The target was a DUF1890 domain-containing protein from Euryarchaeota.

Target sequence: MAEGQTPQPKTALLVLGCPQVPVQTSIALYLINRLKKAGISPVVAGNKAANTLLVVADQDRHYLGEVIDLDRAIGLITDGKRTFDLCFVFIHNDAGVSYAATMGAISKAKLYGLVYGEHFEEQAKKIDFPCTVVAAKAVHNPLPLKKAIDEVAPWAA

Starting nanobody sequence: EVQLVESGGGLVKPGGSLRLSCAASGFSFSIYTMAWFRQAPGKEREFVSAINRDGTTLYADSVKGRFTISRDNAKNSLYLQMNSLRAEDTAVYYCARSNTSVPSDDENLYARWGQGTLVTVSS

The predicted pose of the binder on its target:
């Protein structure tokens, strides 16, 4: 399909762990909006807490499409039952880095590590596998992470 | 706010040496992959060398053994030591930043670029 023409659908997976750092939910909704505007179908794979926050924030599904359990998503990808073109992993702690490493090992999706929180530099340094790293302090204020995401948004038409 | 400013270019005779610097500001320099590219007049921009956050390097075949990339994270600076210079090394040299965690020769993976510094190798 020729670039810039109507559409080859593209898919993206958003991987969300514990939503302990406040900006996670708002940035996930922002990213979903950007992906949809680019003609890319987003799927959320979060733990229970992350998924609940998104579903409550968007009960009418104005932004959200498919939402699945993170462990189930990993299983589906490992079994070859689901594939994605892009994968965005939300990283604010060691578990996030581990999910990003797992996704890099089990999926051929282009891997983005969205690294945020008070100690974002320390977490980014732990990414020792191929990954596009998008990093900002972004604890309560989402704008530094939003800006960092916008800088790599070459997936936008 | 993200800025990459190259310096150290100039006129040098064949066989000579130059050291290029790139001063980085507006981002956490230590966590990014950095690279040098160059563009000779009338030619496409080409990869020279890259270095990631842990010091792993990649060199174009044409510069291996003559050029050395390095970084000083305390000074937010990227360097290119160019030895045994040849006429074909004449180009504008660009500093670039990539979000990839590993060094890469694919210029499409570099989203932030400096303005360049001219290196002329001539008798």
């Amino acid at each position: 399909m020729a670039e810039g023409q109507t559409p080859q659908p593209k898919t993206a997976l958003l991987v969300l762990g514990c939503p302990q750092v406040p900006v996670q939910t708002s940035i996930a909704l922002y990213l979903i909006n950007r992906l949809k505007k680019a003609g890319i179908s987003p799927v959320v794979a979060g733990n229970k807490a992350a998924n609940t926050l998104l579903v409550v924030a968007d009960q009418d599904r104005h932004y959200l499409g498919e939402v699945i359990d993170l462990d189930r998503a990993i299983g589906l990808i490992t079994d070859g039952k689901r594939t994605f073109d892009l994968c965005f992993v939300f990283i604010h702690n060691d578990a996030g880095v581990s999910y990003a490493a797992t996704m890099g090992a089990i999926s051929k999706a282009k891997l983005y590590g969205l690294v945020y929180g008070e100690h974002f530099e320390e977490q980014a340094k732990k990414i020792d596998f191929p990954c596009t790293v998008v990093a900002a302090k972004a604890v309560h204020n989402p704008l530094p992470l939003k800006k960092a995401i916008d800088e790599v948004a070459p997936w936008a038409a | 706010e993200v800025q990459l400013v190259e310096s150290g270019g100039g006129l040098v005779k064949p066989g000579g040496s130059l050291r290029l610097s790139c001063a980085a500001s507006g981002f956490s320099f230590s966590i990014y992959t950095m690279a040098w590219f160059r563009q000779a007049p009338g030619k496409e921009r080409e990869f020279v060398s890259a270095i990631n956050r842990d010091g792993t390097t990649l060199y174009a075949d044409s510069v291996k053994g003559r050029f050395t990339i390095s970084r000083d994270n305390a000074k937010n600076s990227l360097y290119l030591q160019m030895n045994s210079l040849r006429a074909e090394d004449t180009a504008v040299y660009y500093c670039a930043r990539s979000n990839t965690s590993v060094p890469s020769d694919d210029e499409n993976l570099y989203a932030r670029w400096g303005q360049g510094t001219l290196v002329t190798v001539s008798s």

Binding was never measured, and every structure and outcome described here is a computer prediction.

The first mutant carried R53E in the nanobody's CDR2 (residues are numbered sequentially along each chain). On this prediction, the edit would make binding far weaker than in the starting design. R53 had rested against the target's K125 and hydrogen bonded to the backbone of I127, whereas with glutamate the nanobody could not be placed reliably. Glutamate is shorter and cannot donate a hydrogen bond to a backbone carbonyl, which may explain the loss.

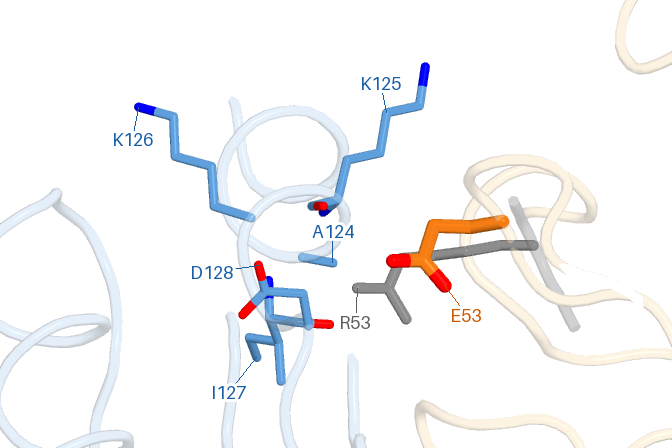
R53E beside target residues A124 to D128, with the old side chain in gray, the new one in orange and the target in blue. In every panel, a dashed line is a polar contact in that particular model; some don't hold up in repeat predictions, and the text doesn't count them.

Carrying R97L in CDR3, the modelled complex appeared far less stable than the running best, still the starting design. R97 had formed a salt bridge with E151 on a target helix. Leucine has no charge to offer that glutamate, a plausible reason why no trustworthy binding position emerged.

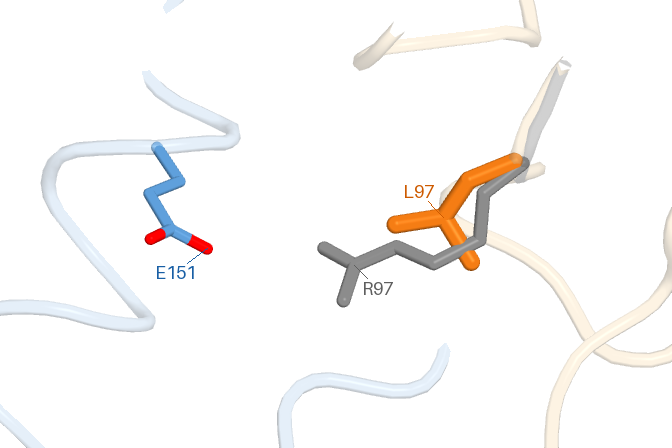
R97L and the target's E151, with the mutant laid onto the earlier design's pose.

For the T100Q mutant, also in CDR3, the interface was predicted to bind better. Threonine had only grazed the target's C131 and T132. The longer glutamine lay against T132 and hydrogen bonded to it, while the nanobody's neighboring S101 settled against C131. Extra reach seemed to help here, and this mutant became the running best.

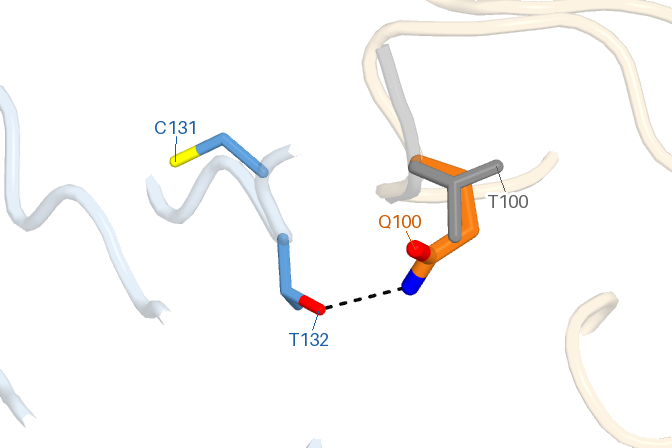
T100Q with the target's C131 and T132.

Q100W changed the same position again, and by the prediction it would make binding stronger. Tryptophan gave up the hydrogen bond to T132 but spread across the target's P130, C131 and T132, where a loop runs into a strand. That broader cover apparently outweighed both the missing bond and some lost packing between the nanobody's S28 and the target's E121. W100 was carried forward.

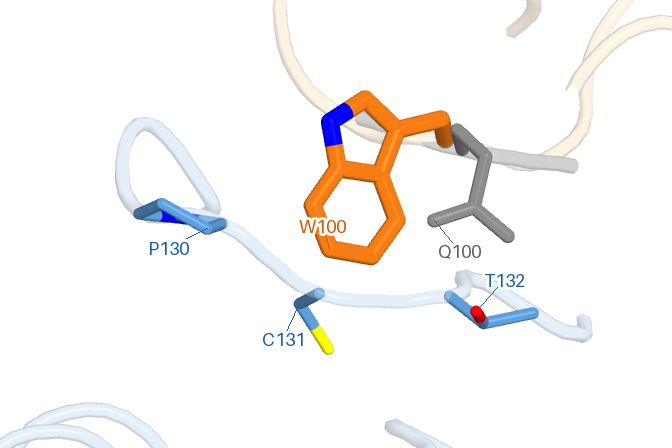
Q100W with target residues P130, C131 and T132.

With S101Y and R112F together in CDR3, the computed complex looked far less stable than the running best, and its arrangement was uncertain. S101 had hydrogen bonded to the backbone of the target's F129 and C131, besides nestling against C131 and pairing with it main chain to main chain. R112 had only brushed the target's E151 in that design. The serine therefore had more to lose, although this pair alone could not assign the blame.

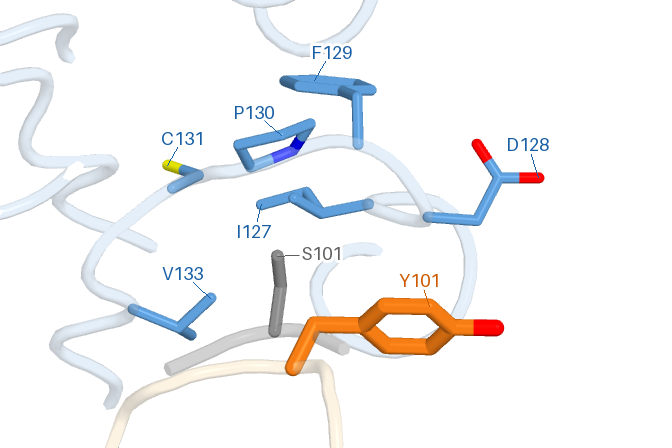
The S101Y edit with target residues I127 to C131 and V133.

The next mutant combined S101I and V102L in CDR3, and its interface was expected to bind far worse. Isoleucine kept the main-chain bond to the target's C131 and touched I127, D128, P130 and C131, but serine's side-chain hydrogen bonds were gone. V102 had skimmed the same target loop, while leucine found no lasting contact. Elsewhere, the nanobody's R53 lost its packing against K125, and renewed contacts from S28 to E121 and R97 to E151 did not rescue the design. The missing hydroxyl was a likely cause, though neither edit was tested alone.

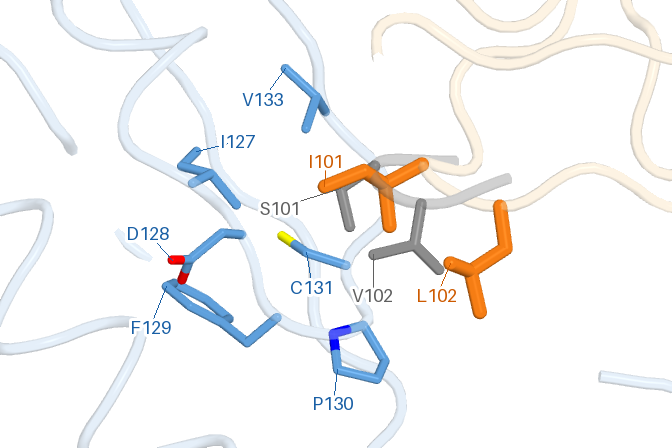
S101I and V102L with target residues I127 to C131 and V133.

Back in CDR2, R53W would make binding about the same, according to the prediction. Arginine had leaned on the target's A124 and K125 and hydrogen bonded to the backbone of A124 and I127. Tryptophan kept only the packing against K125, while the nanobody's S28 picked up contact with the target's F120. Those hydrogen bonds thus seemed dispensable, suggesting that glutamate's earlier trouble also involved its negative charge or smaller packing surface. The running best kept R53.

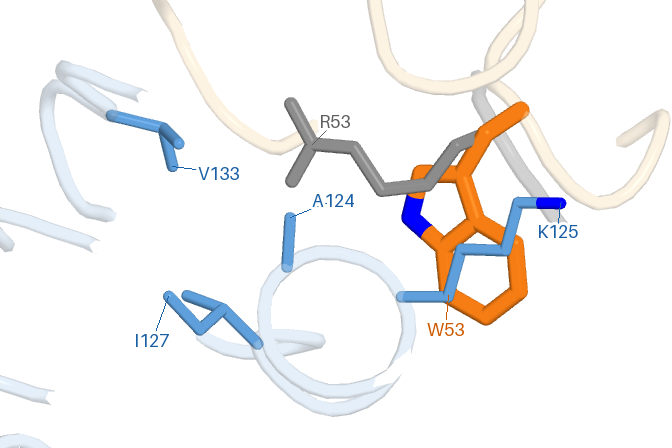
R53W with target residues A124, K125, I127 and V133.

Carrying S101Y alone, the modelled complex appeared far less stable than the running best. Tyrosine lay against the target's D128, F129 and P130, but all of serine's hydrogen bonds to the loop disappeared, including the main-chain pairing with C131. The nanobody's S28 gained contact with F120 and its R97 a salt bridge to E151, to little avail. The ring was probably too large for the space serine occupied, and this edit could by itself account for the earlier result with R112F.

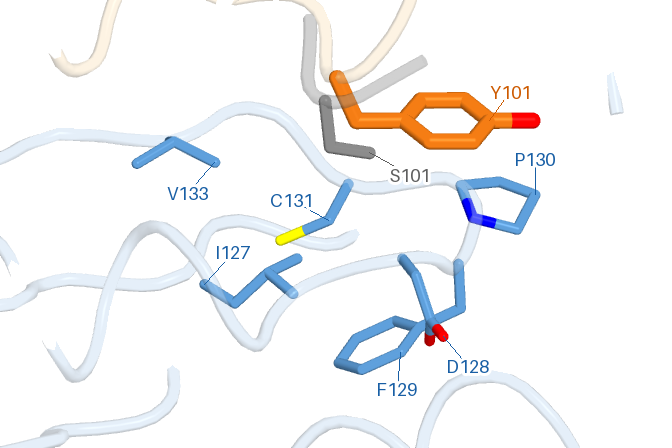
S101Y with target residues I127 to C131 and V133.

For the A111L mutant, near the end of CDR3, the interface was predicted to bind better. Alanine had made no consistent contact, whereas leucine reached V152 on a target helix, and the nanobody's S28 again packed against E121. Bringing two nonpolar side chains together shields both from water, which likely supplied the gain. L111 joined W100 in the running best.

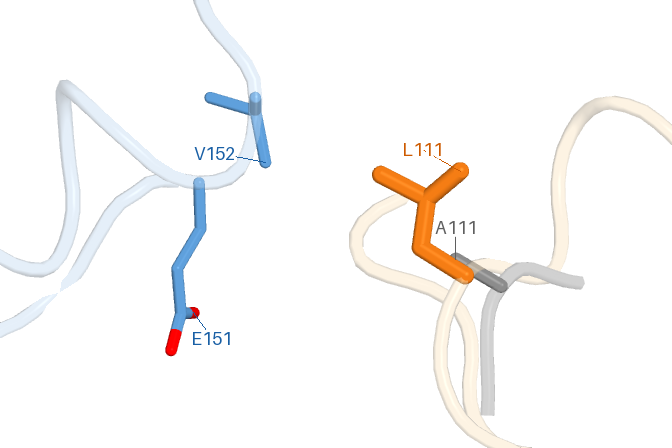
A111L with the target's E151 and V152.

On the next prediction, S101R would make binding far weaker. Serine had been tucked against the backbone of the target's F129 and C131, but with arginine no convincing complex formed. Arginine can donate hydrogen bonds too, so its length was the more probable obstacle.

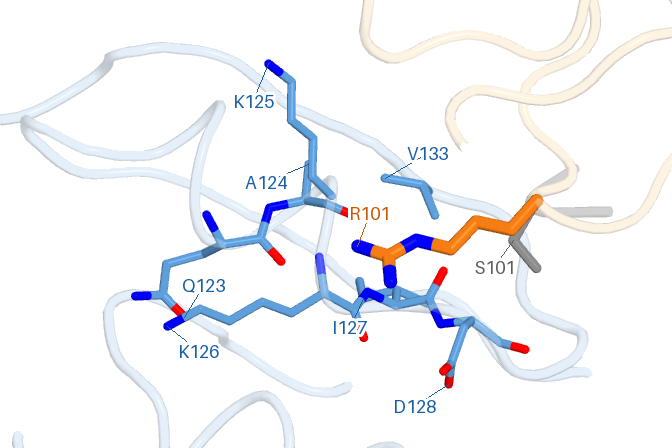
S101R laid onto the earlier design's pose, with target residues Q123 to D128 and V133.

With R53Y, the computed complex looked about as stable as the running best. Like arginine, tyrosine rested on the target's K125 and hydrogen bonded to the backbone of A124. It added a bond to the backbone of I127, while the nanobody's S28 lost its packing against E121. A positive charge did not appear essential at position 53, but the swap offered no clear gain and was not kept.

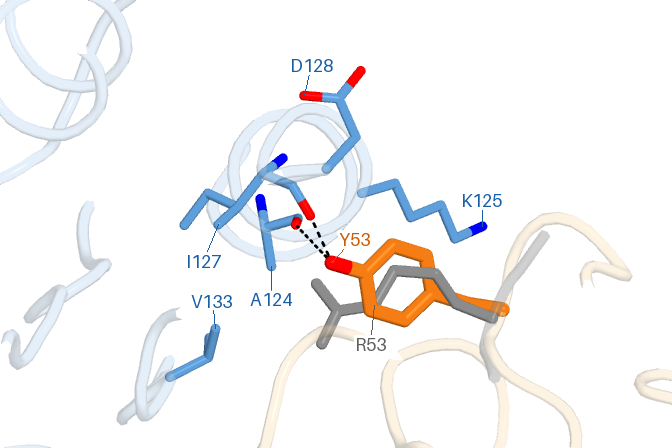
R53Y with target residues A124, K125, I127, D128 and V133.

The N99Y mutant, in CDR3, was expected to bind far worse. Asparagine had touched the target's V152 and held the backbone of V133 through both its main chain and its side chain. Tyrosine kept the main-chain bond, packed against V133, V134 and V152, and hydrogen bonded to E151. These additions apparently could not replace a compact amide bonding directly to the target strand, so N99 stayed.

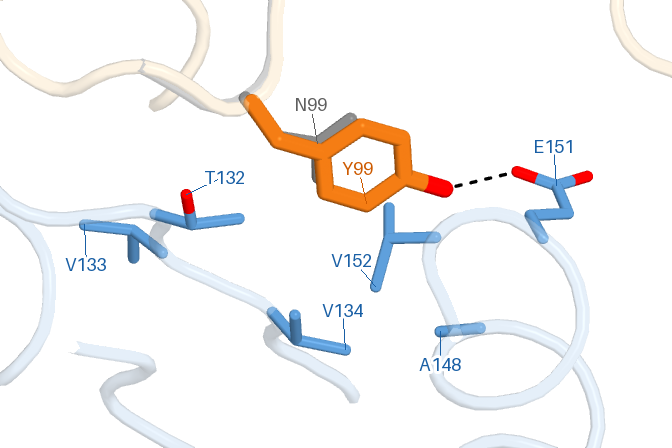
N99Y with target residues T132 to V134, A148, E151 and V152.

Pairing S28T in CDR1 with R112Y in CDR3 would make binding weaker, on this prediction. Threonine still touched the target's E121 but lost serine's hydrogen bond to it. At position 112, arginine's salt bridge to the target's E151 became a hydrogen bond from neutral tyrosine. Either change could have loosened the hold on a target glutamate, and neither was carried forward.

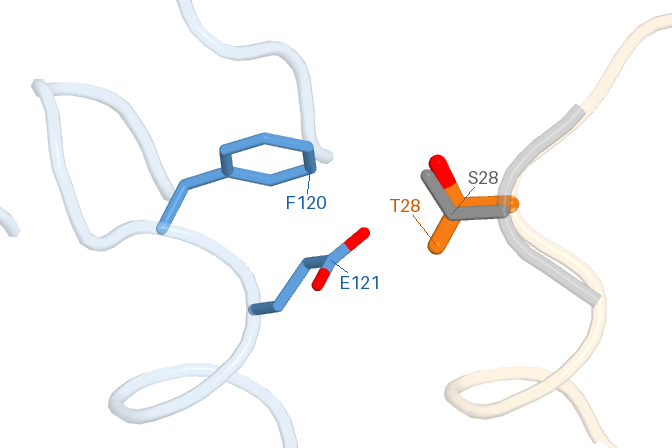
The S28T edit with the target's F120 and E121.

Carrying Y32M in CDR1 along with S101Y, the modelled complex appeared far less stable than the running best, with no dependable placement of the nanobody. Y32 had made only glancing contact with the target's A135, while S101 had gripped the loop at F129 and C131. Since S101Y had already been very costly alone, the result said little about methionine at position 32.

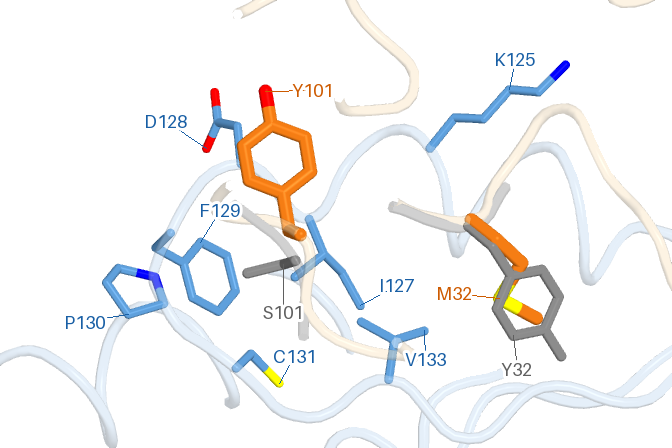
S101Y and Y32M laid onto the earlier design's pose, with target residues K125, I127 to C131 and V133.

For the S101K mutant, the interface was predicted to bind far worse. Serine's close fit against the target's F129 and C131 gave way to a complex with no well-defined arrangement. Lysine is flexible and can donate hydrogen bonds, but like every other replacement tried here it is considerably larger than serine, which again pointed to a lack of room.

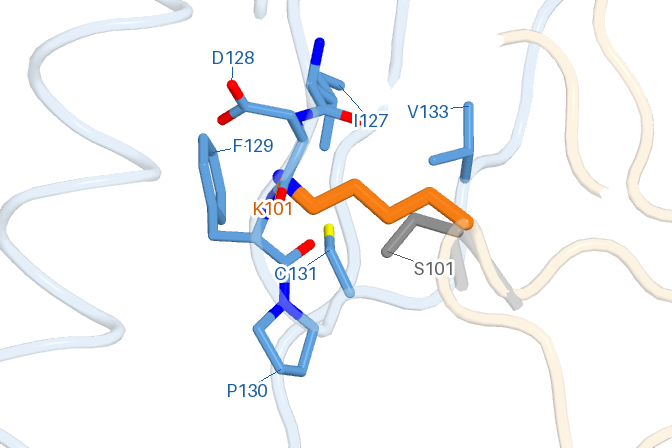
S101K laid onto the earlier design's pose, with target residues I127 to C131 and V133.

Together, S30G in CDR1 and R53K in CDR2 would make binding stronger, according to the prediction. S30 had scarcely reached the target's K125, and glycine made no persistent contact. Lysine kept arginine's packing against K125 but hydrogen bonded to the backbone of K125 and I127 instead of A124. In CDR3, V102 came to rest on the target's P130, while S101 lost its packing against C131 but kept its hydrogen bonds. Lysine may have suited the end of the target helix, or glycine may have let CDR1 adjust, but their effects were not separated. Both edits were kept.

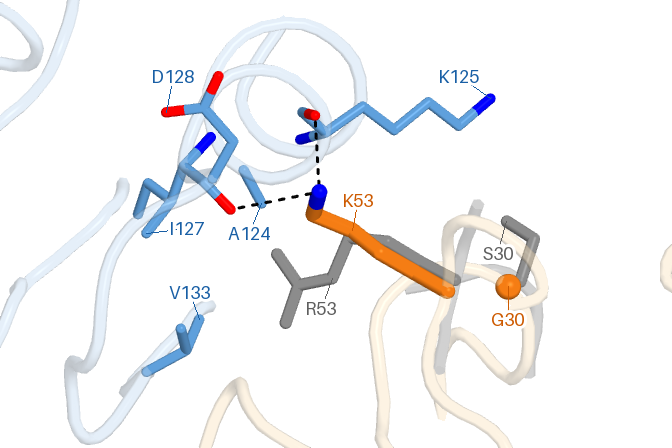
R53K and S30G with target residues A124, K125, I127, D128 and V133.

That mutant was the best design overall. It differed from the start by S30G, R53K, T100W and A111L, ranked far above it, and had a confidently predicted interface.

Final nanobody sequence: EVQLVESGGGLVKPGGSLRLSCAASGFSFGIYTMAWFRQAPGKEREFVSAINKDGTTLYADSVKGRFTISRDNAKNSLYLQMNSLRAEDTAVYYCARSNWSVPSDDENLYLRWGQGTLVTVSS

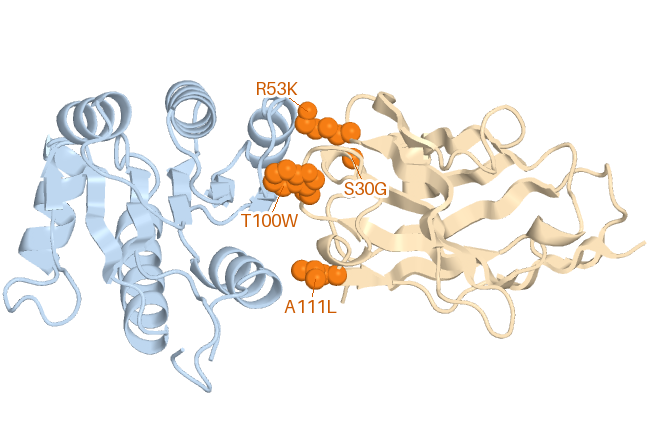
The whole final complex, with the target in pale blue, the nanobody in pale orange and the side chains that differ from the start as orange spheres.

Against this target, the predictions favored a CDR3 that hydrogen bonds to the exposed backbone between F129 and V133. Small polar residues did that work, with the nanobody's N99 holding V133 and its S101 holding F129 and C131. Larger, mostly nonpolar side chains were favored where they could cover target surface: tryptophan at 100 across P130 to T132, and leucine at 111 against V152.

Around that core, the best design placed S28 and I31 against the target helix running from F120 to K125, and paired R112 with the target's E151. Position 53 accepted long positive or aromatic side chains against the target's K125, with lysine ranking highest in the company of G30. The predictions also favored keeping R97, although its salt bridge to E151 came and went, so that contact may not fully explain its value. They argued against a negative charge at 53, leucine at 97 and, most consistently, extra bulk at 101, as well as tyrosine at 99, even when the larger side chain touched more of the target.